Scientist: A glutamate sits in the middle of a β-sheet face, with both oily and charged side chains nearby. This is our site on a bacterial nuclear transport factor 2 family protein, and the binder is a nanobody.

Target: MKTLEQQIQDLTDREEIKELTAHYAHGVARGEGAKVAALFTDDGIFINRLNPNDPPQVVRGRAELDKFYGAIKRNTAVPCIHNHLINLAGDEATGTCSIEVRITRNKRSMIGSGYYEDHFRRENGRWKFVERNCTFFHFVPLLEGWAEKAAGTA

Starting nanobody: QVQLVESGGGMVQPGGSLRLSCAASGFTFSIHSMSWVRRAPGKGPEWVSYISFSGHTTIYADSVKGRFTISRDNAKNTLYLQMNSLKPEDTALYYCARGNAFKNLKGAYWGQGTQVTVSS

This is the structural model for those sequences.
């Protein structure tokens, strides 16, 4: 049976994890790369597959995270997140949330939809990403879309 | 204490199949991503495959894509690697590793390995 203190800690942990993911999204959109990189543990890992036919991008550890996020410019990738599910296990947690993203890539407007799968750990009273894995269902030029086009236009 | 025990290795002819298993204990298996890594004779470690904690995301090295399948059973704390269409180049000591071992095995938790030998 959980005590009242344990119940309050559980609620606080869930809210802090949700805010952690929100800080990530805001930091990316605003080009605040140092703040985004600091949301990861020192051995943290980001996996990103924007292009399903390309090898995934894997960014591992403090040096690579600082470099990768430090290169992100304001208003280049604008993510919005939704639909959080969080499983707590003491000082560790997993989560998933939906992502919609607008990305400028090679001077084209790209739209993506997919989800994050995250592993979190509480370190020194703060929740951080141990691993963040981004998977897209669709990542296509906005003007082309993802739906099958009608055949036989005469 | 984190413990990973690989099994299922052996000798097979080219074109054969093997299924590797990795029994995990000492940690909450279902919240950690897992990887397979191999070390061929005279070569450094090579990442082979990755699977997310939920099993929904899998990633493969180009050298094994289409031939190998990584999977996991979180209820049994077990990681698997189904290896089909084996080639002599797949001969190696195969390790399972906790987390994403892409590019770097140093400091990772891994087992003692299981030997796979592919020869005619």
């Amino acid at each position: 049976m959980k005590t009242l203190e344990q119940q309050i800690q559980d609620l606080t942990d869930r809210e802090e994890i949700k805010e952690l993911t929100a800080h990530y999204a805001h930091g990316v959109a605003r080009g605040e790369g140092a703040k985004v990189a600091a949301l990861f543990t020192d051995d943290g890992i980001f996996i990103n597959r924007l292009n399903p036919n390309d090898p995934p991008q894997v960014v591992r550890g403090r040096a690579e995270l600082d470099k990768f996020y430090g290169a992100i410019k304001r208003n280049t990738a604008v993510p919005c997140i939704h639909n959080h599910l969080i499983n707590l296990a003491g000082d560790e947690a997993t989560g998933t949330c939906s992502i919609e993203v607008r990305i400028t890539r090679n001077k084209r407007s790209m739209i993506g939809s997919g989800y994050y799968e995250d592993h979190f750990r509480r370190e020194n009273g703060r929740w951080k990403f141990v691993e963040r894995n981004c998977t897209f269902f669709h990542f296509v030029p906005l003007l082309e879309g993802w739906a099958e086009k009608a055949a036989g236009t005469a | 204490q984190v413990q990973l025990v690989e099994s299922g290795g052996g000798m097979v002819q080219p074109g054969g199949s093997l299924r590797l298993s990795c029994a995990a204990s000492g940690f909450t298996f279902s919240i950690h991503s897992m990887s397979w890594v191999r070390r061929a004779p005279g070569k450094g470690p090579e990442w082979v495959s990755y699977i997310s904690f939920s099993g929904h995301t899998t990633i493969y090295a180009d050298s094994v894509k289409g031939r190998f399948t990584i999977s996991r059973d979180n209820a049994k704390n077990t990681l698997y690697l189904q290896m089909n269409s084996l080639k002599p180049e797949d001969t190696a000591l195969y390790y399972c590793a906790r987390g994403n071992a892409f590019k770097n095995l140093k400091g990772a938790y891994w087992g003692q390995g299981t030997q796979v030998t592919v020869s005619s």

Colleague: Every structure and binding change here is predicted by computation, and none is measured. Numbering runs sequentially along each chain, without an antibody scheme. Each trial mutates the parent sequence, meaning the best nanobody so far.

Scientist: Take S33K with T58D. Ser33 in CDR1 hydrogen-bonds to target Glu131, and Thr58 in CDR2 grazes target Arg49. Is this variant predicted to bind more tightly than the parent sequence?

Colleague: No, far less tightly. No reliable pose emerges. Lysine may be too long for serine's place, but either mutation could be responsible.

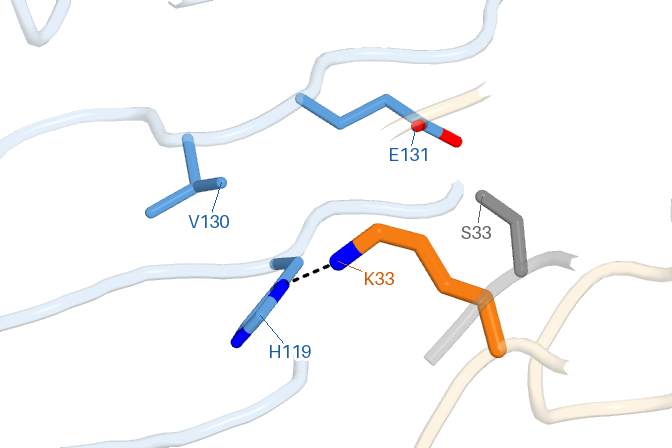
S33K beside target His119, Val130 and Glu131, with the old side chain gray, the new one orange and target residues blue. The close-ups each come from a single predicted structure, whose polar contacts are dashed; the discussion ignores those that don't recur across predictions.

Scientist: I31L with S33Y changes the isoleucine resting on target Glu92 and Thr94, plus that same serine. Does predicted binding go up, down or stay flat?

Colleague: Far down, without a dependable pose. A bulky ring at 33 may crowd target Glu131.

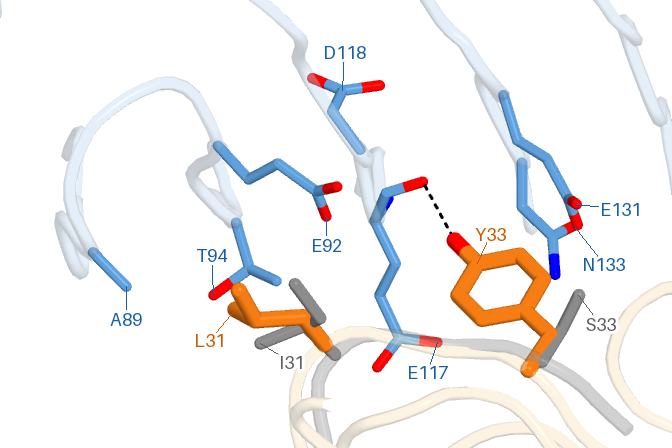
I31L and S33Y near target Glu92, Thr94 and Glu131.

Scientist: Next come S52N and N100S. Ser52 in CDR2 skims target Glu117 and Asn133. Asn100 in CDR3 lies against target Ile45, its backbone hydrogen-bonding to target Arg60. Is the pair tolerated?

Colleague: Yes, and predicted affinity improves greatly, so both enter the parent sequence. Asn52 hydrogen-bonds to target Glu117, while Ser100 only brushes target Ile45 and Arg60. The longer amide probably reaches the carboxylate better, though neither mutation is tested alone.

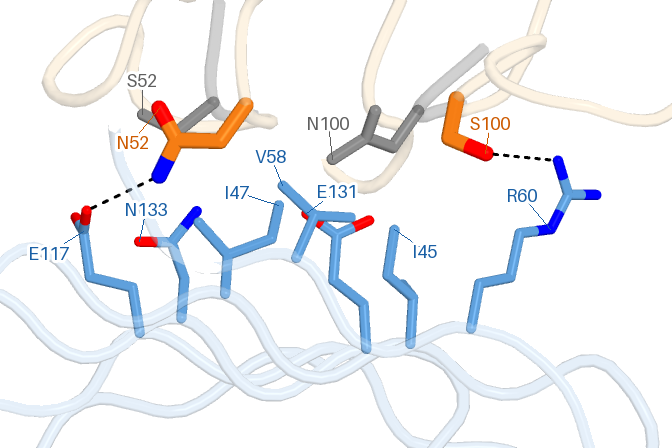
S52N and N100S near target Ile45, Arg60 and Glu117.

Scientist: In CDR2, Phe53 lies across target Thr94, Glu117 and Asp118, and Ser54 hydrogen-bonds to that glutamate. Is binding lost with F53I and S54N?

Colleague: Yes, predicted binding declines sharply, and the pose is uncertain. Branched isoleucine may be a poor substitute for a flat ring.

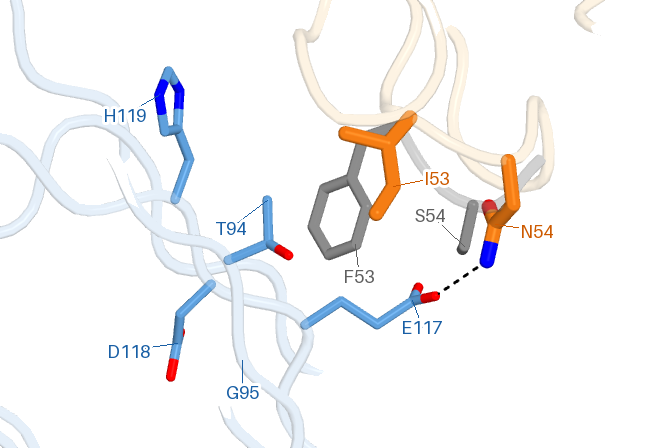
F53I and S54N near target Thr94, Glu117 and Asp118.

Scientist: His32 leans on target His119, and Ala101 grazes target Arg60. Do H32Y and A101V make binding tighter?

Colleague: Yes, it is predicted to be tighter, and both carry forward. Tyr32 keeps the His119 contact and hydrogen-bonds to target Glu92, while Val101 still only grazes the arginine. Elsewhere, contacts shift, and binder Tyr50 gains a hydrogen bond to target Asn133. The reach of the new hydroxyl is a plausible explanation.

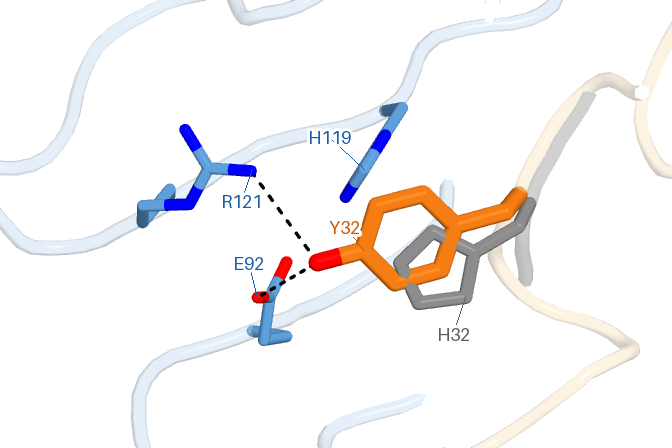
H32Y near target Glu92, His119 and Arg121.

Scientist: N52M and F53N replace the amide bonded to target Glu117 and the ring beside it. Up, down or flat?

Colleague: Steeply down in the prediction. Met52 touches the glutamate without a hydrogen bond, and Asn53 scarcely reaches target Thr94 and Asp118. Losing both a donor and a broad packing surface probably hurts.

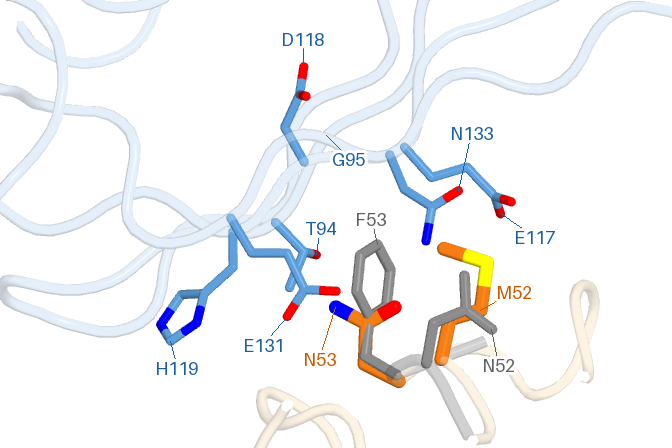
N52M and F53N near target Thr94, Glu117 and Asp118.

Scientist: F53Y and S54R change the ring over target Thr94 and the serine bonded to target Glu117. Are they tolerated?

Colleague: No, much of the predicted affinity is lost. Tyr53 still covers those residues and bonds to the backbone of target Gly95, but no longer packs against target Asp118. Arg54 touches the glutamate without hydrogen-bonding, suggesting that opposite charge cannot replace fit.

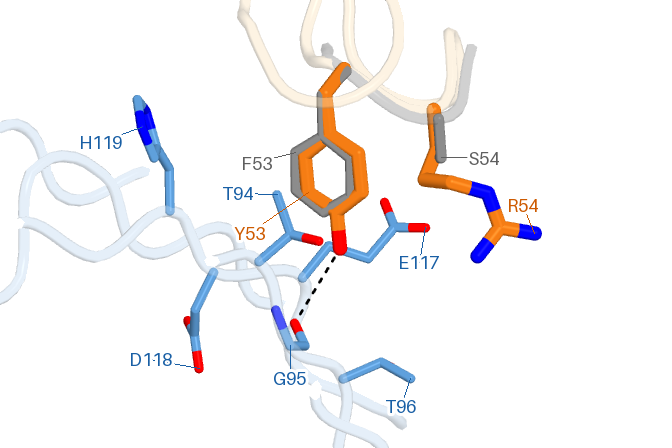
F53Y and S54R near target Thr94, Gly95 and Glu117.

Scientist: Tyr50 rests on target Ile47 and Glu131 and hydrogen-bonds to target Glu131 and Asn133. Is binding lost with Y50W plus F53I, which removes the ring over target Thr94?

Colleague: Yes, computed binding falls a long way, with no trustworthy pose. Tryptophan is larger and lacks the hydroxyl, which may matter, but F53I could also account for the loss.

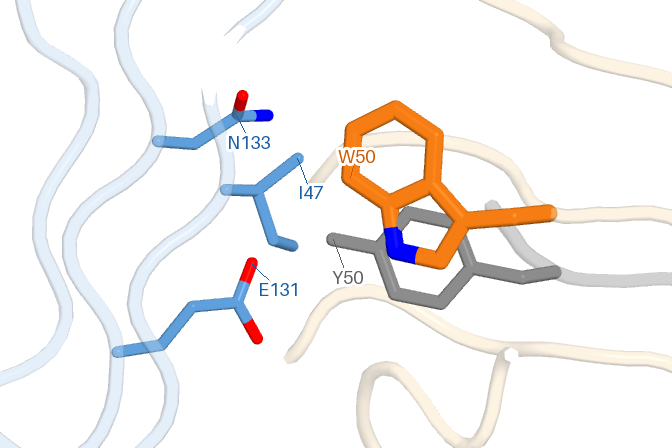
Y50W near target Ile47, Glu131 and Asn133.

Scientist: Tyr32 engages target Glu92 and His119, while Phe102 in CDR3 covers target Ile47 and Val58. Does the Y32H and F102T variant bind more tightly?

Colleague: No, less tightly, by prediction. His32 makes only glancing contact with those partners, and Thr102 merely brushes target Arg60. Both smaller side chains probably leave useful surface uncovered.

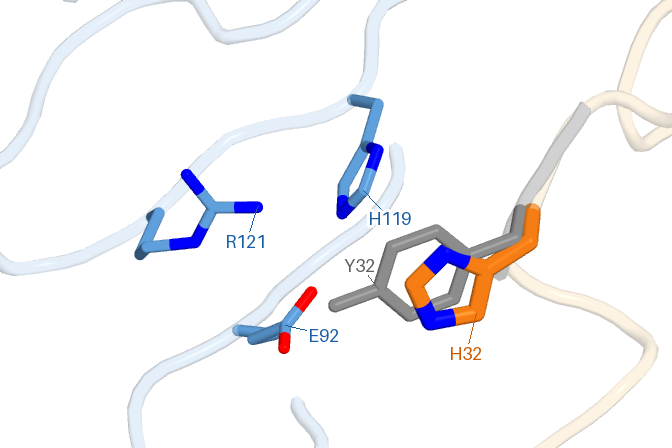
Y32H near target Glu92, His119 and Arg121.

Scientist: Consider V101A and L105T in CDR3. Val101 grazes target Arg60, and Leu105 has no lasting target contact. Up, down or flat?

Colleague: Predicted binding is flat, so the parent sequence stays. Ala101 still grazes the arginine, and Thr105 remains uninvolved. Both positions seem peripheral, although contacts shift elsewhere.

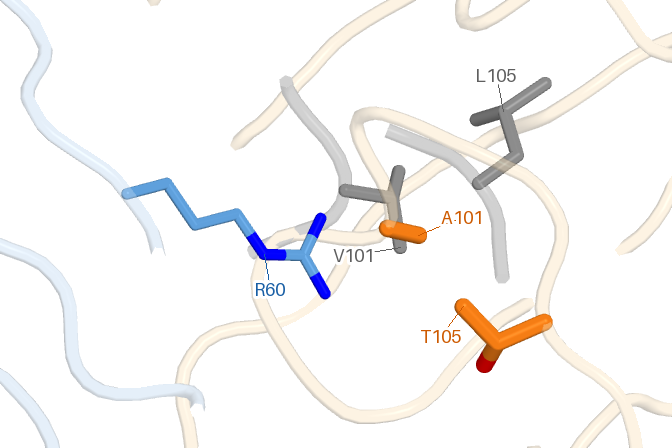
V101A and L105T with target Arg60.

Scientist: Thr57 in CDR2 sits against target Asn133. Is T57S tolerated?

Colleague: Yes, and modelled affinity even improves, so it joins the parent sequence. Ser57 hydrogen-bonds to that asparagine. Dropping the methyl group may let the hydroxyl find a better angle.

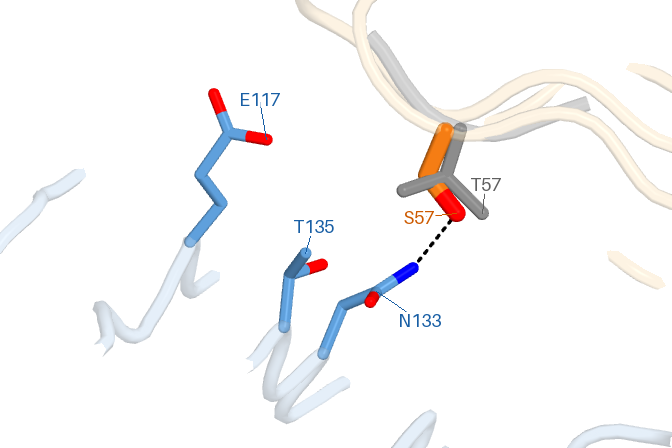
T57S near target Glu117, Asn133 and Thr135.

Scientist: F53L and S57D replace the ring spanning target Thr94, Glu117 and Asp118, and the serine bonded to target Asn133. Is binding lost?

Colleague: Yes, a large decline is predicted. Asp57 keeps the hydrogen bond and forms a salt bridge with target Arg49, but Leu53 hardly reaches the sheet, and binder His56 loses its hold on target Glu117. The bridge apparently cannot compensate.

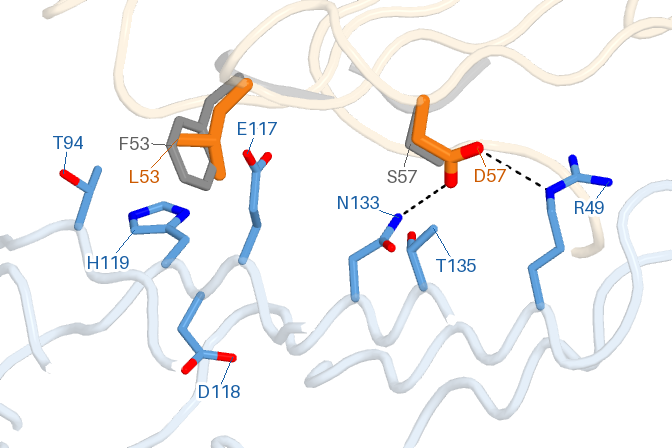
F53L and S57D near target Arg49, Glu117 and Asn133.

Scientist: S33Y and F53D alter the serine bonded to target Glu131 and that same ring. Up, down or flat?

Colleague: Far down in the prediction, with no settled pose. Tyrosine may be crowded, and aspartate may be repelled by target Glu117 and Asp118.

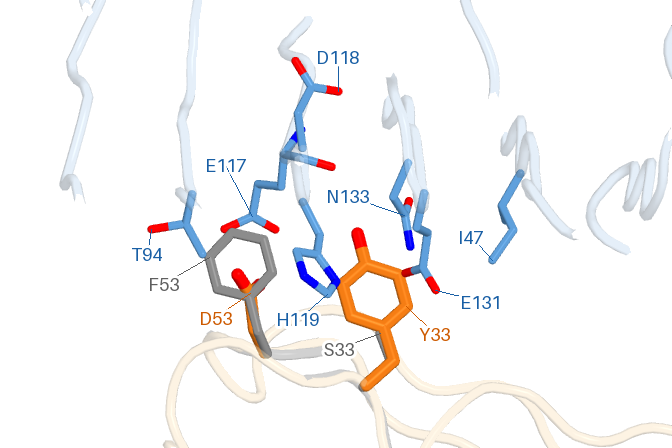
S33Y and F53D laid onto the earlier design's pose, near target Glu117, Asp118 and Glu131.

Scientist: Ser100 skims target Ile45, Arg60 and Glu131, while Ala108, also in CDR3, makes no consistent contact. Are S100E and A108L tolerated?

Colleague: No, predicted affinity is lost. Glu100 packs against target Ile45, Leu108 finds no partner, and binder Tyr32 loses packing with target Glu92. A new charge near both an oily side chain and an acid may be costly.

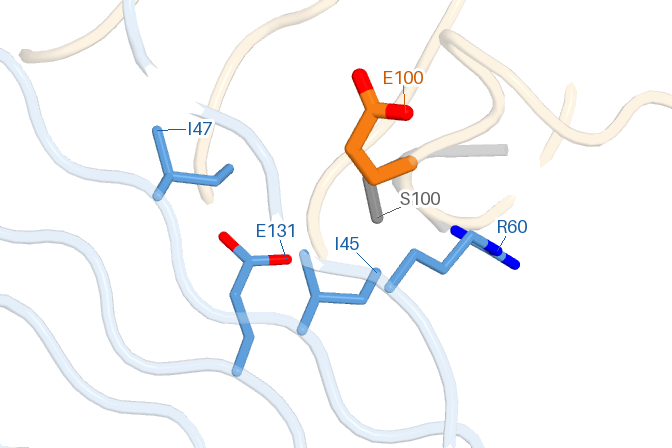
S100E near target Ile45, Arg60 and Glu131.

Scientist: Ile59 in CDR2 rests on target Pro56, and Phe102 on target Val58. Is binding lost with I59E and F102M?

Colleague: No, it is predicted to be preserved, and the parent sequence stays. Glu59 keeps the proline contact and forms a salt bridge with target Arg49. Met102 covers target Ile47 and Val58, its backbone bonding to target Arg60. These added contacts don't explain the flat result.

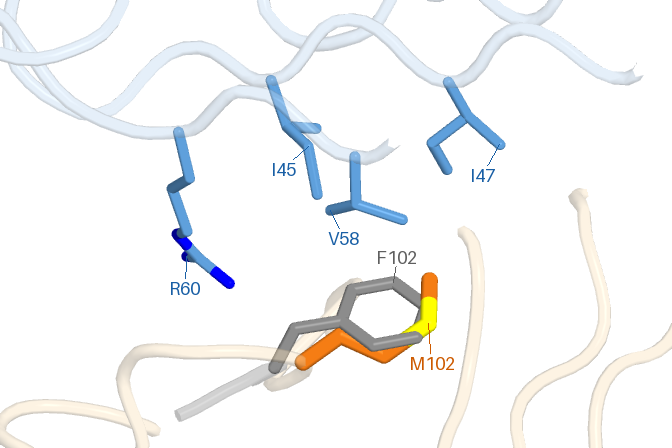
F102M near target Ile47, Val58 and Arg60.

Scientist: Ile31 contacts target Glu92 and Thr94, and Tyr50 engages target Ile47, Glu131 and Asn133. Does I31K with Y50V bind more tightly?

Colleague: No, it is expected to bind far less tightly. Lys31 lies against target Ala93 and Thr94, its backbone bonding to target His119, but Val50 has no stable contact. Binder Arg98 also sits near the like-charged target Arg121. Losing tyrosine's ring and hydroxyl probably contributes.

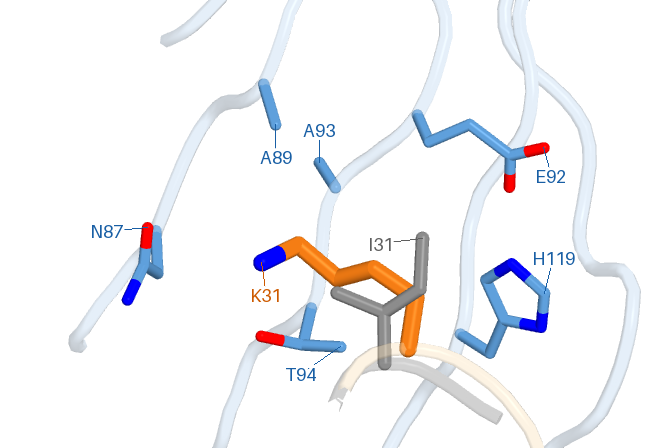
I31K near target Ala93, Thr94 and His119.

Scientist: F53R and S57K replace the ring over target Thr94, Glu117 and Asp118, and the serine bonded to target Asn133. Up, down or flat?

Colleague: Sharply down, as computed. Arg53 touches target Thr94 and bonds to the backbones of target Gly95 and Asp118. Lys57 bonds to target Tyr115 and Thr135 and forms a salt bridge with Glu117. However, binder Ser54 and His56 lose their hydrogen bonds to that glutamate, so the long cations may disrupt a better arrangement.

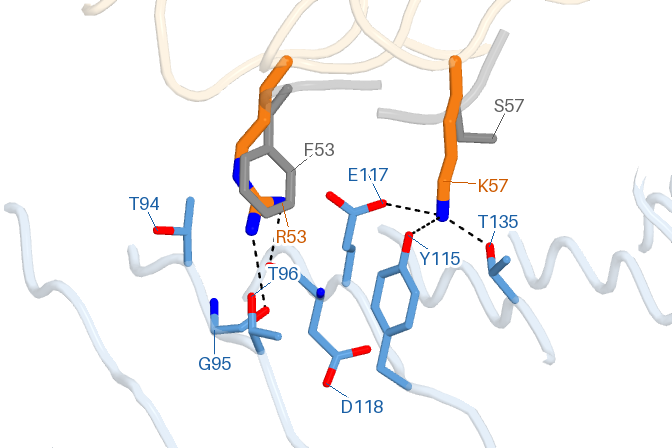
F53R and S57K near target Gly95, Tyr115, Glu117 and Asp118.

Scientist: Which design ranks best overall?

Colleague: The one carrying H32Y, S52N, T57S, N100S and A101V. It is predicted to bind far better than the start, with a confidently modelled interface.

Its sequence: QVQLVESGGGMVQPGGSLRLSCAASGFTFSIYSMSWVRRAPGKGPEWVSYINFSGHSTIYADSVKGRFTISRDNAKNTLYLQMNSLKPEDTALYYCARGSVFKNLKGAYWGQGTQVTVSS

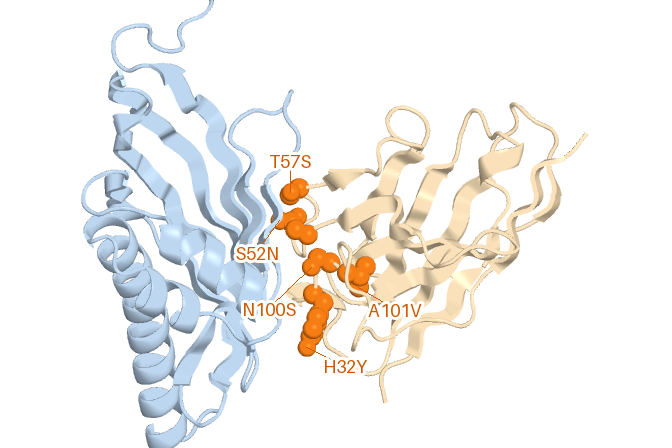
The final complex, with the target pale blue, the binder pale orange and side chains that differ from the start as orange spheres.

Scientist: So what does this target want from a binder?

Colleague: The predictions favor neutral hydrogen-bond donors fitted to its glutamates. Binder Asn52, Ser54 and His56 surround target Glu117, binder Ser33 and Tyr50 meet target Glu131, and binder Tyr32 reaches target Glu92. They also favor a small hydroxyl at binder position 57, facing target Asn133, and phenylalanine at 53, lying across the sheet. Position 102 appears to suit a sizeable hydrophobic residue, phenylalanine or methionine, against target Val58, while 59, 101 and 105 look more permissive.

Most mutations come in pairs, so individual effects remain inferences. Still, the predictions argue against bulk at 33, replacing Tyr50 or Phe53, and trading fitted hydrogen bonds for long positive side chains simply because the surface is acidic.